The target was a copper-binding protein from Parvibaculum.

Target sequence: MKMRFAALLTASLALATSSAFASDMDDGHNHAAAYGEPGDAKKADRTVTIEATEIAFNVKELTFRKGETVRFVFVNKGEQPHEFMIADAAELADHRQMMQQMAGMSMESMGHKSPNAISTEPGETKELVWTFTNAGEFQFACNYPGHAEVGMEGKIVVK

Starting minibinder sequence: SPEDRAEAEHRFEQLLIFLRQLIPSAARRARRASGSEDEARARLSPDSPEMRELLQDLKDRFHASVRGLASPERLARQDRRFEEVMREELRRQ

Backbone model:
């Protein structure tokens, strides 16, 4: 959609900023990520339970097939908030760094709106349904400051 | 290398941030599990078995994460700072 930019400019001004708004550059949202997309729970091929304790997830590596839809059940057994975010290494590192720089902000401001992440208060259980559309190596992590660094992360291999 | 030293220091700073979160969490758990303030304080002693195991597990995780990045001298300095921060946080509980 070229709406806003070109539609408001007239030839009489000769200020056509036709930059093809490189729409991809103006879109602050990722539509298709290498690590996949939200899945349909009715089509889940597998359910995987991920437990978070005070300092760890109960798993370090998971393997899935290309195209597999997985229902993740994330159980927070600790006394701190925890996040379960699926991404590639670069996106996880960038998100983690941002949260570290903004220490003190609530999880609602940083991670609650991402389709590839869920956050939990102590004692909560939440679900994330994800389809792994591409083969590759990806990761999951808790990105609260310090949590991934002490081992709240893991590898996802999609074959 | 300078990059290795910088990475080891970054991971240590994140460890300290986590420790400052972990100890208040442990204090809340200890008070819920205790029938008296004296019992809770005993559980939060740095020498209690439960506390020693938790803190050693965290230290072991850190040591593994910086294997090959931190010199023995740097690691010894980081361990001393860890102990100092841990004691300070426990006193606040």
């Amino acid at each position: 959609m070229k709406m806003r930019f070109a539609a408001l400019l007239t030839a009489s001004l000769a200020l056509a900023t036709s930059s093809a708004f490189a729409s991809d550059m103006d879109d602050g949202h990722n539509h298709a990520a290498a690590y996949g997309e939200p899945g349909d729970a009715k089509k889940a091929d597998r359910t995987v339970t991920i437990e978070a304790t005070e300092i760890a997830f109960n798993v370090k590596e998971l393997t899935f097939r290309k195209g597999e839809t997985v229902r993740f059940v994330f159980v927070n057994k600790g006394e701190q908030p925890h996040e379960f975010m699926i991404a590639d290494a670069a996106e996880l590192a960038d998100h983690r760094q941002m949260m570290q720089q903004m220490a003190g902000m609530s999880m609602e401001s940083m991670g609650h709106k991402s389709p590839n992440a869920i956050s939990t208060e102590p004692g909560e259980t939440k679900e994330l349904v994800w389809t792994f559309t591409n083969a590759g190596e990806f990761q999951f992590a808790c990105n609260y400051p310090g949590h991934a660094e002490v081992g709240m992360e893991g590898k996802i291999v999609v074959k | 290398s300078p990059e290795d030293r910088a990475e080891a220091e970054h991971r240590f700073e994140q460890l300290l941030i986590f420790l400052r979160q972990l100890i208040p969490s442990a204090a809340r758990r200890a008070r819920r599990a205790s029938g008296s303030e004296d019992e809770a304080r005993a559980r939060l002693s740095p020498d209690s078995p439960e506390m020693r195991e938790l803190l050693q597990d965290l230290k072991d995780r850190f040591h593994a994460s910086v294997r090959g990045l931190a010199s023995p001298e740097r690691l010894a300095r980081q361990d001393r700072r860890f102990e100092e921060v841990m004691r300070e946080e426990l006193r606040r509980q």

All structures and binding outcomes described here were computed rather than measured.

## Variant 1

For the binder carrying R to E at position 28 and L to R at position 58, predicted association was strongly disfavored relative to the starting design. Binder R28, on helix 1, had hydrogen-bonded to the backbone of target E79, while binder L58, on helix 3, had rested against target V150. The variant could not be placed reliably. An acid near a glutamate and a charge against a valine were both plausible costs.

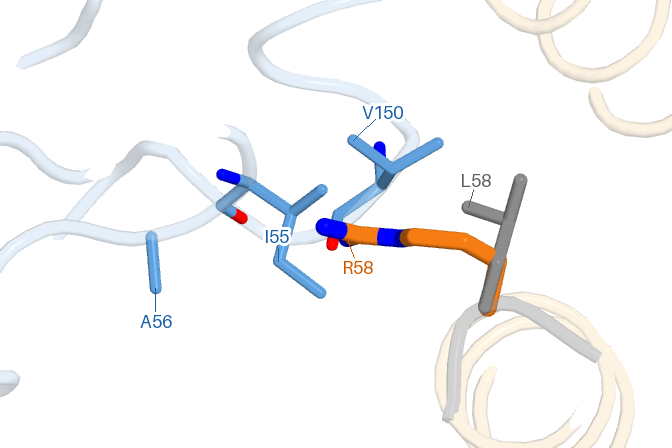
L to R at position 58, overlaid on the earlier pose near target I55, A56 and V150, with the old side chain gray, the new one orange and target residues blue. These views use one predicted model apiece and draw its polar contacts as dashes; the text follows the consensus of the predictions, so the two can differ.

## Variant 2

R to W at position 28, R to N at position 29, D to E at position 57 and S to I at position 65: predicted binding deteriorated sharply versus the running best. No dependable pose emerged. Binder R29 had formed a salt bridge with target E54, which neutral asparagine could not replace, so lost positive charge may have contributed.

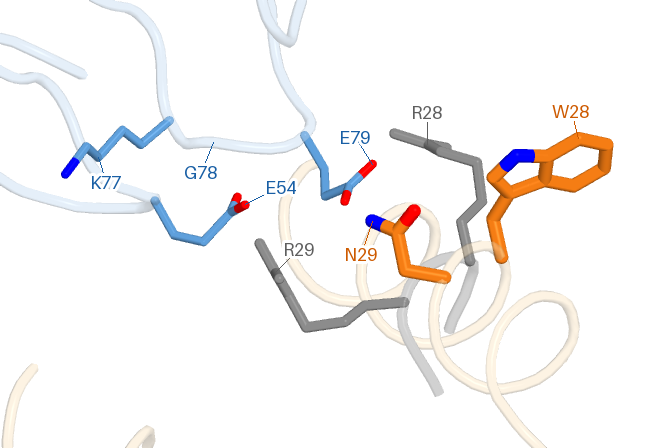
R to N at position 29 and R to W at position 28, overlaid on the earlier pose near target E54 and E79.

## Variant 3

The variant with R to A at position 11 and S to N at position 65 was predicted to gain affinity, and became the running best. On binder helix 3, S65 had only grazed target E149, whereas the longer asparagine hydrogen-bonded to its backbone. Binder position 11 had no stable contact either way. Binder L15 gained packing against target E149 and V150, while binder L22 lost its packing against target I55. The new bond may have helped, but neither edit was tested alone.

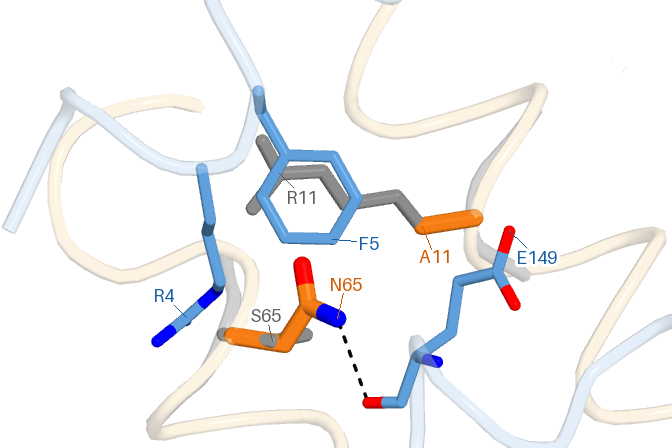
S to N at position 65 and R to A at position 11 near target R4, F5 and E149, with the old binder overlaid on the new pose.

## Variant 4

For the binder carrying H to L at position 10 and R to W at position 61, modelled association was heavily disfavored relative to the running best. Binder H10 had hydrogen-bonded to target Q100, and binder R61 had lain against target I55 and V150, bonding to the latter's backbone. The variant's placement was uncertain. Leucine's side chain could offer no hydrogen bond, and rigid tryptophan perhaps fitted less well than flexible arginine.

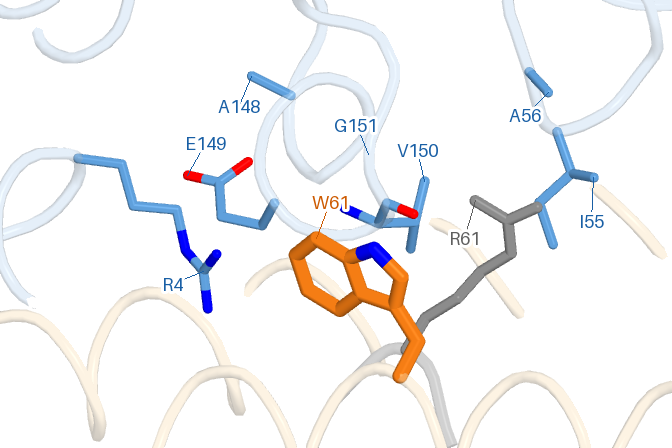
R to W at position 61, overlaid on the earlier pose near target I55, E149 and V150.

## Variant 5

D to I at position 57 and R to Y at position 61: computed binding fell far below that of the running best. Both helix 3 positions had faced target I55. The binder now sat differently, with both new side chains against target Q100 and P145. Removing two charges may have favored this other arrangement, whose fresh contacts brought no net benefit.

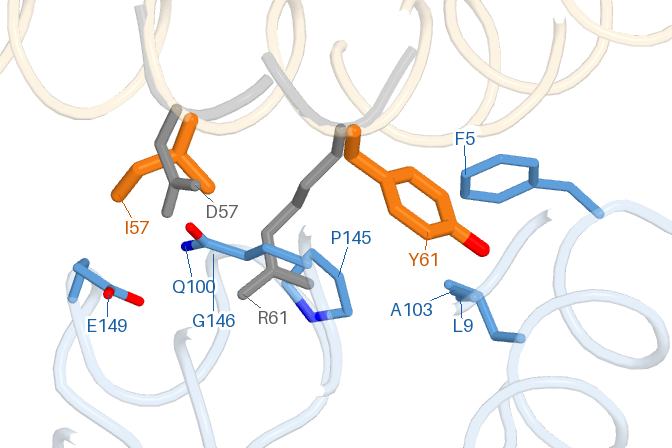
R to Y at position 61 and D to I at position 57 near target F5, Q100 and P145, with the old binder overlaid on the new pose.

## Variant 6

The variant with L to F at position 22 and S to T at position 25 was predicted to lose affinity. Glancing contacts on helix 1 became closer: binder F22 met target E54 and I55, and binder T25 met target E79 and Q80. However, binder L15 lost its packing and binder R28 its hydrogen bond, suggesting that the added bulk disturbed the fit elsewhere.

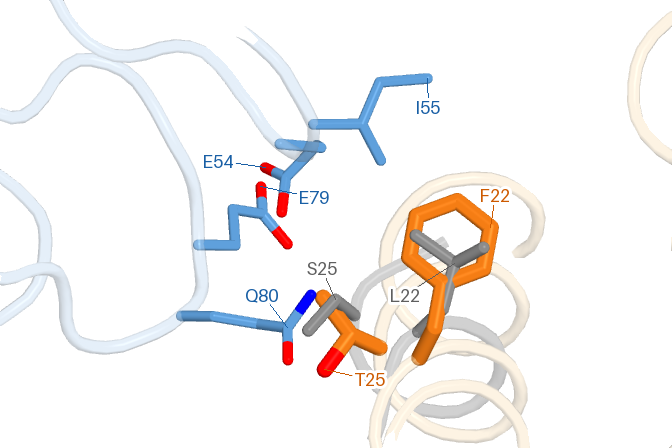
S to T at position 25 and L to F at position 22, with target E54, I55, E79 and Q80.

## Variant 7

For the binder carrying E to S at position 7 and I to V at position 17, predicted association was disfavored relative to the running best. Before and after, binder position 7 made no lasting contact and position 17 only brushed target P145. The contacts did not explain the decline.

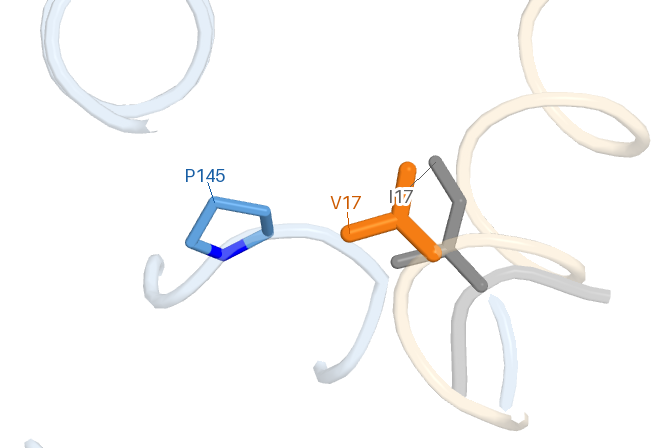
I to V at position 17, beside target P145.

## Variant 8

F to Y at position 18 and L to K at position 22: predicted binding deteriorated greatly versus the running best. Binder F18, on helix 1, had nestled among target I55, G146, H147 and V150. No reliable pose was found. Burying a hydroxyl in this largely nonpolar patch could have been costly, though the lysine might also have been responsible.

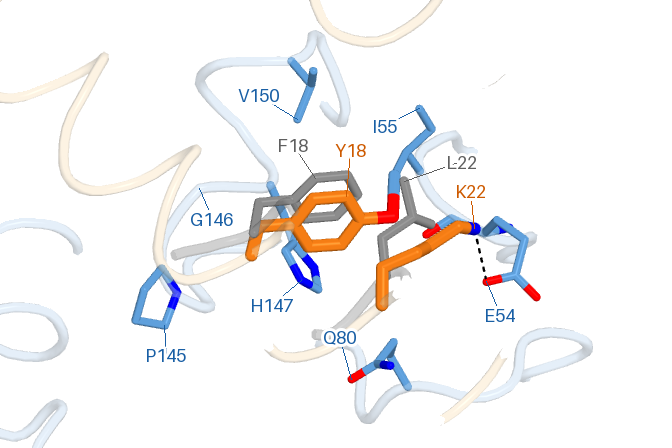
F to Y at position 18 and L to K at position 22, with target I55, G146, H147 and V150.

## Variant 9

The variant with H to Q at position 10, D to R at position 57, N to R at position 65 and A to V at position 70 was predicted to lose affinity. Binder Q10 kept the bond to target Q100, binder R57 leaned on target I55, and loop position 70 stayed unengaged. Binder R65 traded the backbone bond with target E149 for one with A148 and added a salt bridge to target E153. These richer contacts gave no clear reason for the loss.

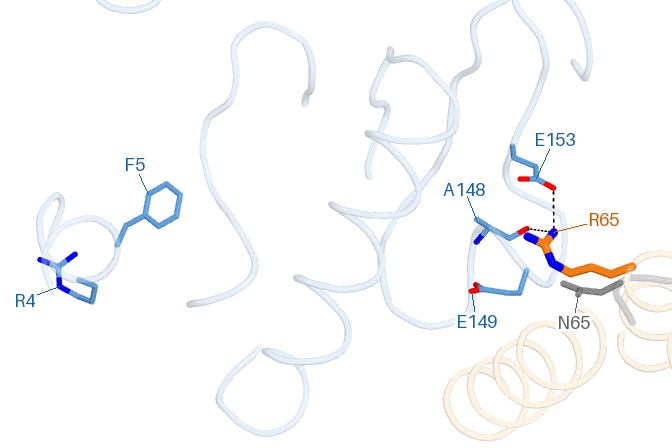
N to R at position 65, with target A148, E149 and E153.

## Variant 10

For the binder carrying R to Y at position 28 and L to F at position 58, computed association was strongly disfavored relative to the running best. Binder R28 had bonded to the backbone of target E79, and binder L58 had lightly touched target V150. With no trustworthy pose, lost charge and aromatic crowding remained only possible explanations.

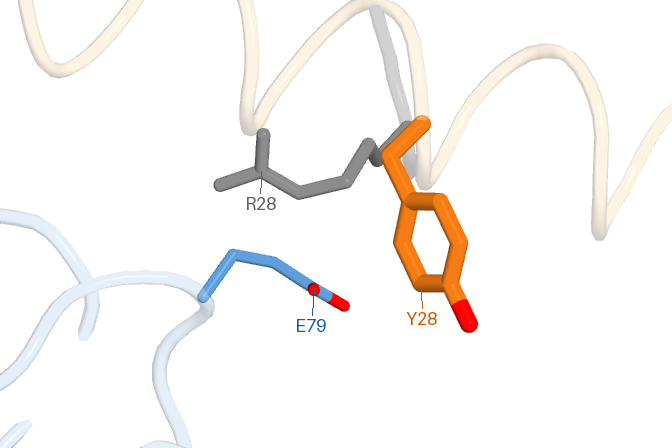
R to Y at position 28, overlaid on the earlier pose beside target E79.

## Variant 11

Q to E at position 14 and R to P at position 29: modelled binding dropped steeply versus the running best. Binder Q14 had contacted target Q100 and E149, and binder R29 had paired with target E54. The variant had no well-defined pose. Glutamate may have repelled target E149, while proline, lacking both a charge and a backbone NH, may have cost the salt bridge and distorted helix 1.

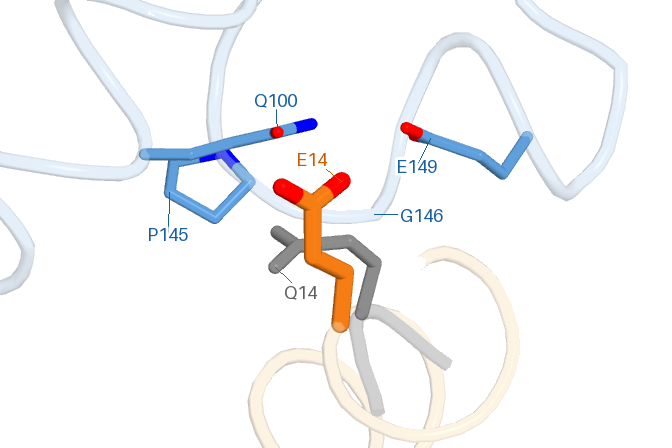
Q to E at position 14, overlaid on the earlier pose near target Q100 and E149.

## Variant 12

The variant with Q to G at position 14 and R to A at position 67 was predicted to gain affinity, and replaced variant 3 as the running best. Glycine gave up the hydrogen bond to target Q100, but binder H10 gained packing against target Q97 and Q100, plus a backbone bond to the latter. Binder L15 and R28 lost contacts, and loop position 67 had no stable contact either way. Helix 1 may have resettled, but neither edit could be credited alone.

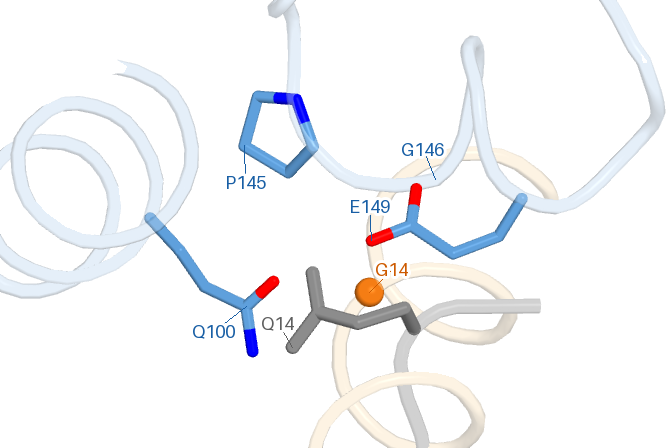
Q to G at position 14, with target Q100, P145, G146 and E149.

## Variant 13

For the binder carrying D to Y at position 4 and G to S at position 14, predicted association was heavily disfavored relative to the running best. Binder S14 bonded to target Q100 and met P145, while binder position 4 remained unengaged. Elsewhere on the binder, L15 regained packing as A11 and L58 lost theirs. This exchange did not readily explain so large a decline.

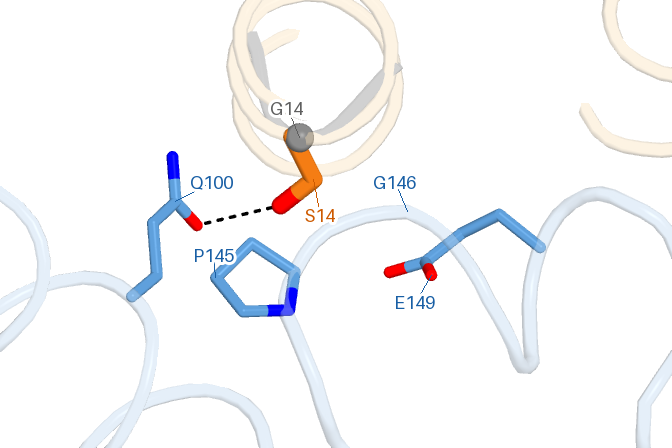
G to S at position 14, with target Q100, P145, G146 and E149.

## Variant 14

I to A at position 17 and L to F at position 22: computed binding deteriorated sharply versus the running best. Binder I17 had pressed against target Q100, A103 and P145, whereas alanine scarcely reached P145. Binder F22 only skimmed target I55 and Q80, where leucine had fitted closely, and binder H10 lost its recently gained contacts. Alanine was perhaps too small, and phenylalanine poorly shaped.

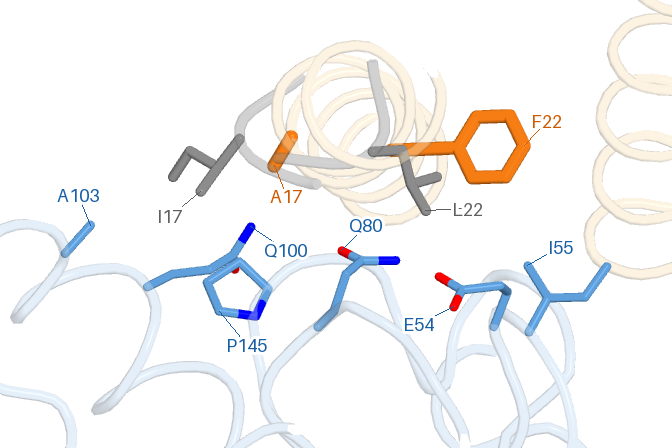
L to F at position 22 and I to A at position 17, with target I55, Q80, Q100 and P145.

## Variant 15

The variant with F to Y at position 18 and L to K at position 22, now built on variant 12, was predicted to lose much affinity. As in variant 8, it could not be positioned reliably. Binder F18 and L22 had both covered target I55, so the repeat suggested that this surface preferred nonpolar partners, without separating the edits.

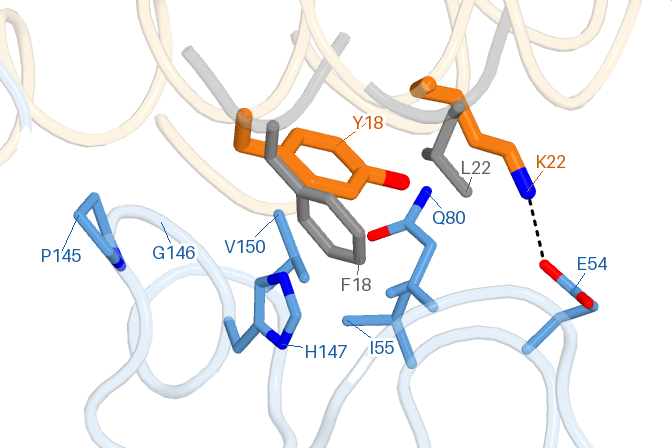
F to Y at position 18 and L to K at position 22, with target I55, Q80, H147 and V150.

## Variant 16

For the binder carrying D to P at position 4, R to K at position 29, R to L at position 61 and F to E at position 62, modelled association was strongly disfavored relative to the running best. Binder K29 kept the salt bridge to target E54 but not to E79. Binder L61 met target L9 and V150 instead of I55 and V150, while binder P4 and E62 made no stable contact. The pose shifted toward target F5, and binder L22 and L58 lost packing on target I55 and V150 respectively, which may have mattered.

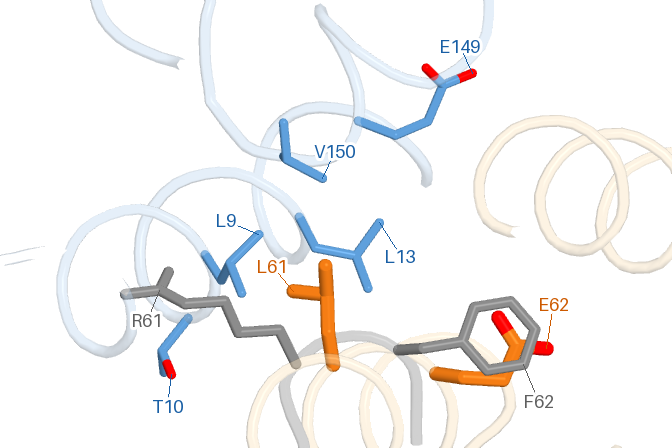
R to L at position 61 and F to E at position 62 near target L9, E149 and V150, with the old binder overlaid on the new pose.

## Variant 17

R to E at position 5, G to Q at position 14, M to L at position 51 and R to E at position 77: predicted binding improved, making this the running best. Restored binder Q14 lay against target Q100 and E149, and binder L54 reached target I55, while binder H10 lost the contacts gained in variant 12. The other edited positions had no persistent target contact and may have acted through charge or internal packing. Both removing and restoring glutamine had now accompanied gains, leaving its contribution unresolved.

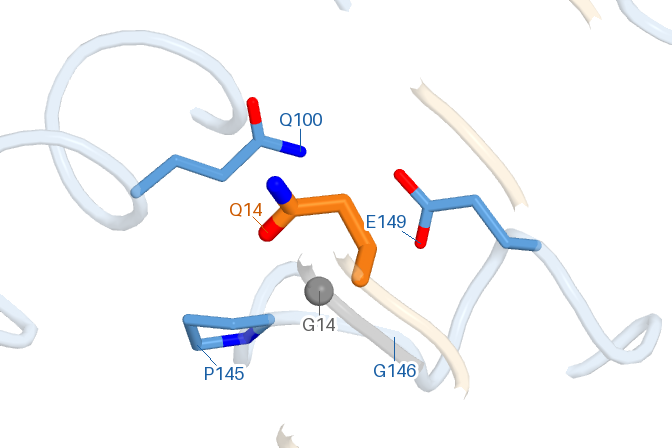
G to Q at position 14, with target Q100, P145, G146 and E149.

## Variant 18

The variant with L to V at position 54, L to F at position 58, R to K at position 61 and F to Y at position 62 was predicted to lose a great deal of affinity. Binder positions 54, 58 and 61 all stopped packing against target I55, as did binder L22, and binder Y62 made no lasting contact. Though individually conservative, these helix 3 edits together appeared to loosen the fit around that isoleucine.

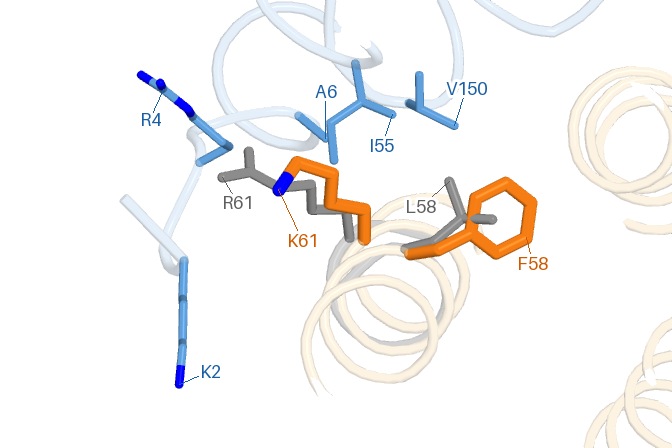
R to K at position 61 and L to F at position 58 near target I55 and V150, with the old binder overlaid on the new pose.

## The resulting design

Variant 17 was the overall best, with predicted binding far better than the start. It carried R to E at positions 5 and 77, R to A at positions 11 and 67, M to L at position 51 and S to N at position 65.

Final sequence: SPEDEAEAEHAFEQLLIFLRQLIPSAARRARRASGSEDEARARLSPDSPELRELLQDLKDRFHANVAGLASPERLAEQDRRFEEVMREELRRQ

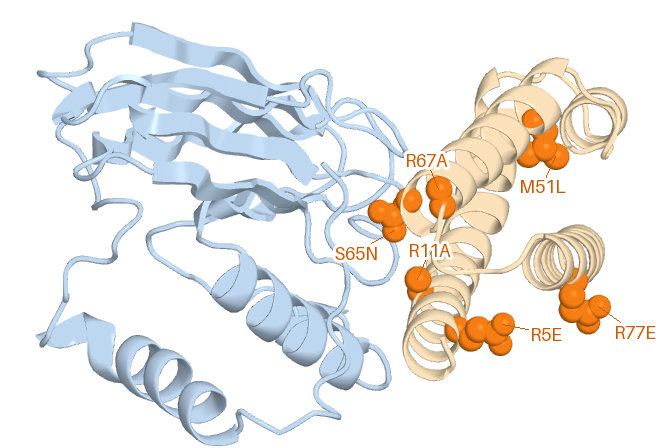
The final complex, with the target pale blue, the binder pale orange and side chains differing from the start as orange spheres.

## What this target wanted

The predictions favored nonpolar cover for target I55 and V150. Binder F18 and L58 touched both, as did the long side chain of R61, while binder L22 and L54 added packing on I55. Nearby, binder I17 supplied a branched hydrophobic partner for target P145.

Around this patch they favored polar partners: binder R29 and R32 for the acidic target pair E54 and E79, a small binder S25 for target E79 and Q80, binder H10 for target Q100, and binder N65 for the backbone of target E149. Binder position 14 accommodated glutamine or glycine.

The predictions argued against added polarity at binder positions 18 and 22, phenylalanine at 22 or 58, smaller residues at 17, and replacing R28, R29 or R61. Every variant combined edits, so these cautions rested on combinations. Overall, the predictions favored preserving the fit around target I55 and V150 over simply adding contacts.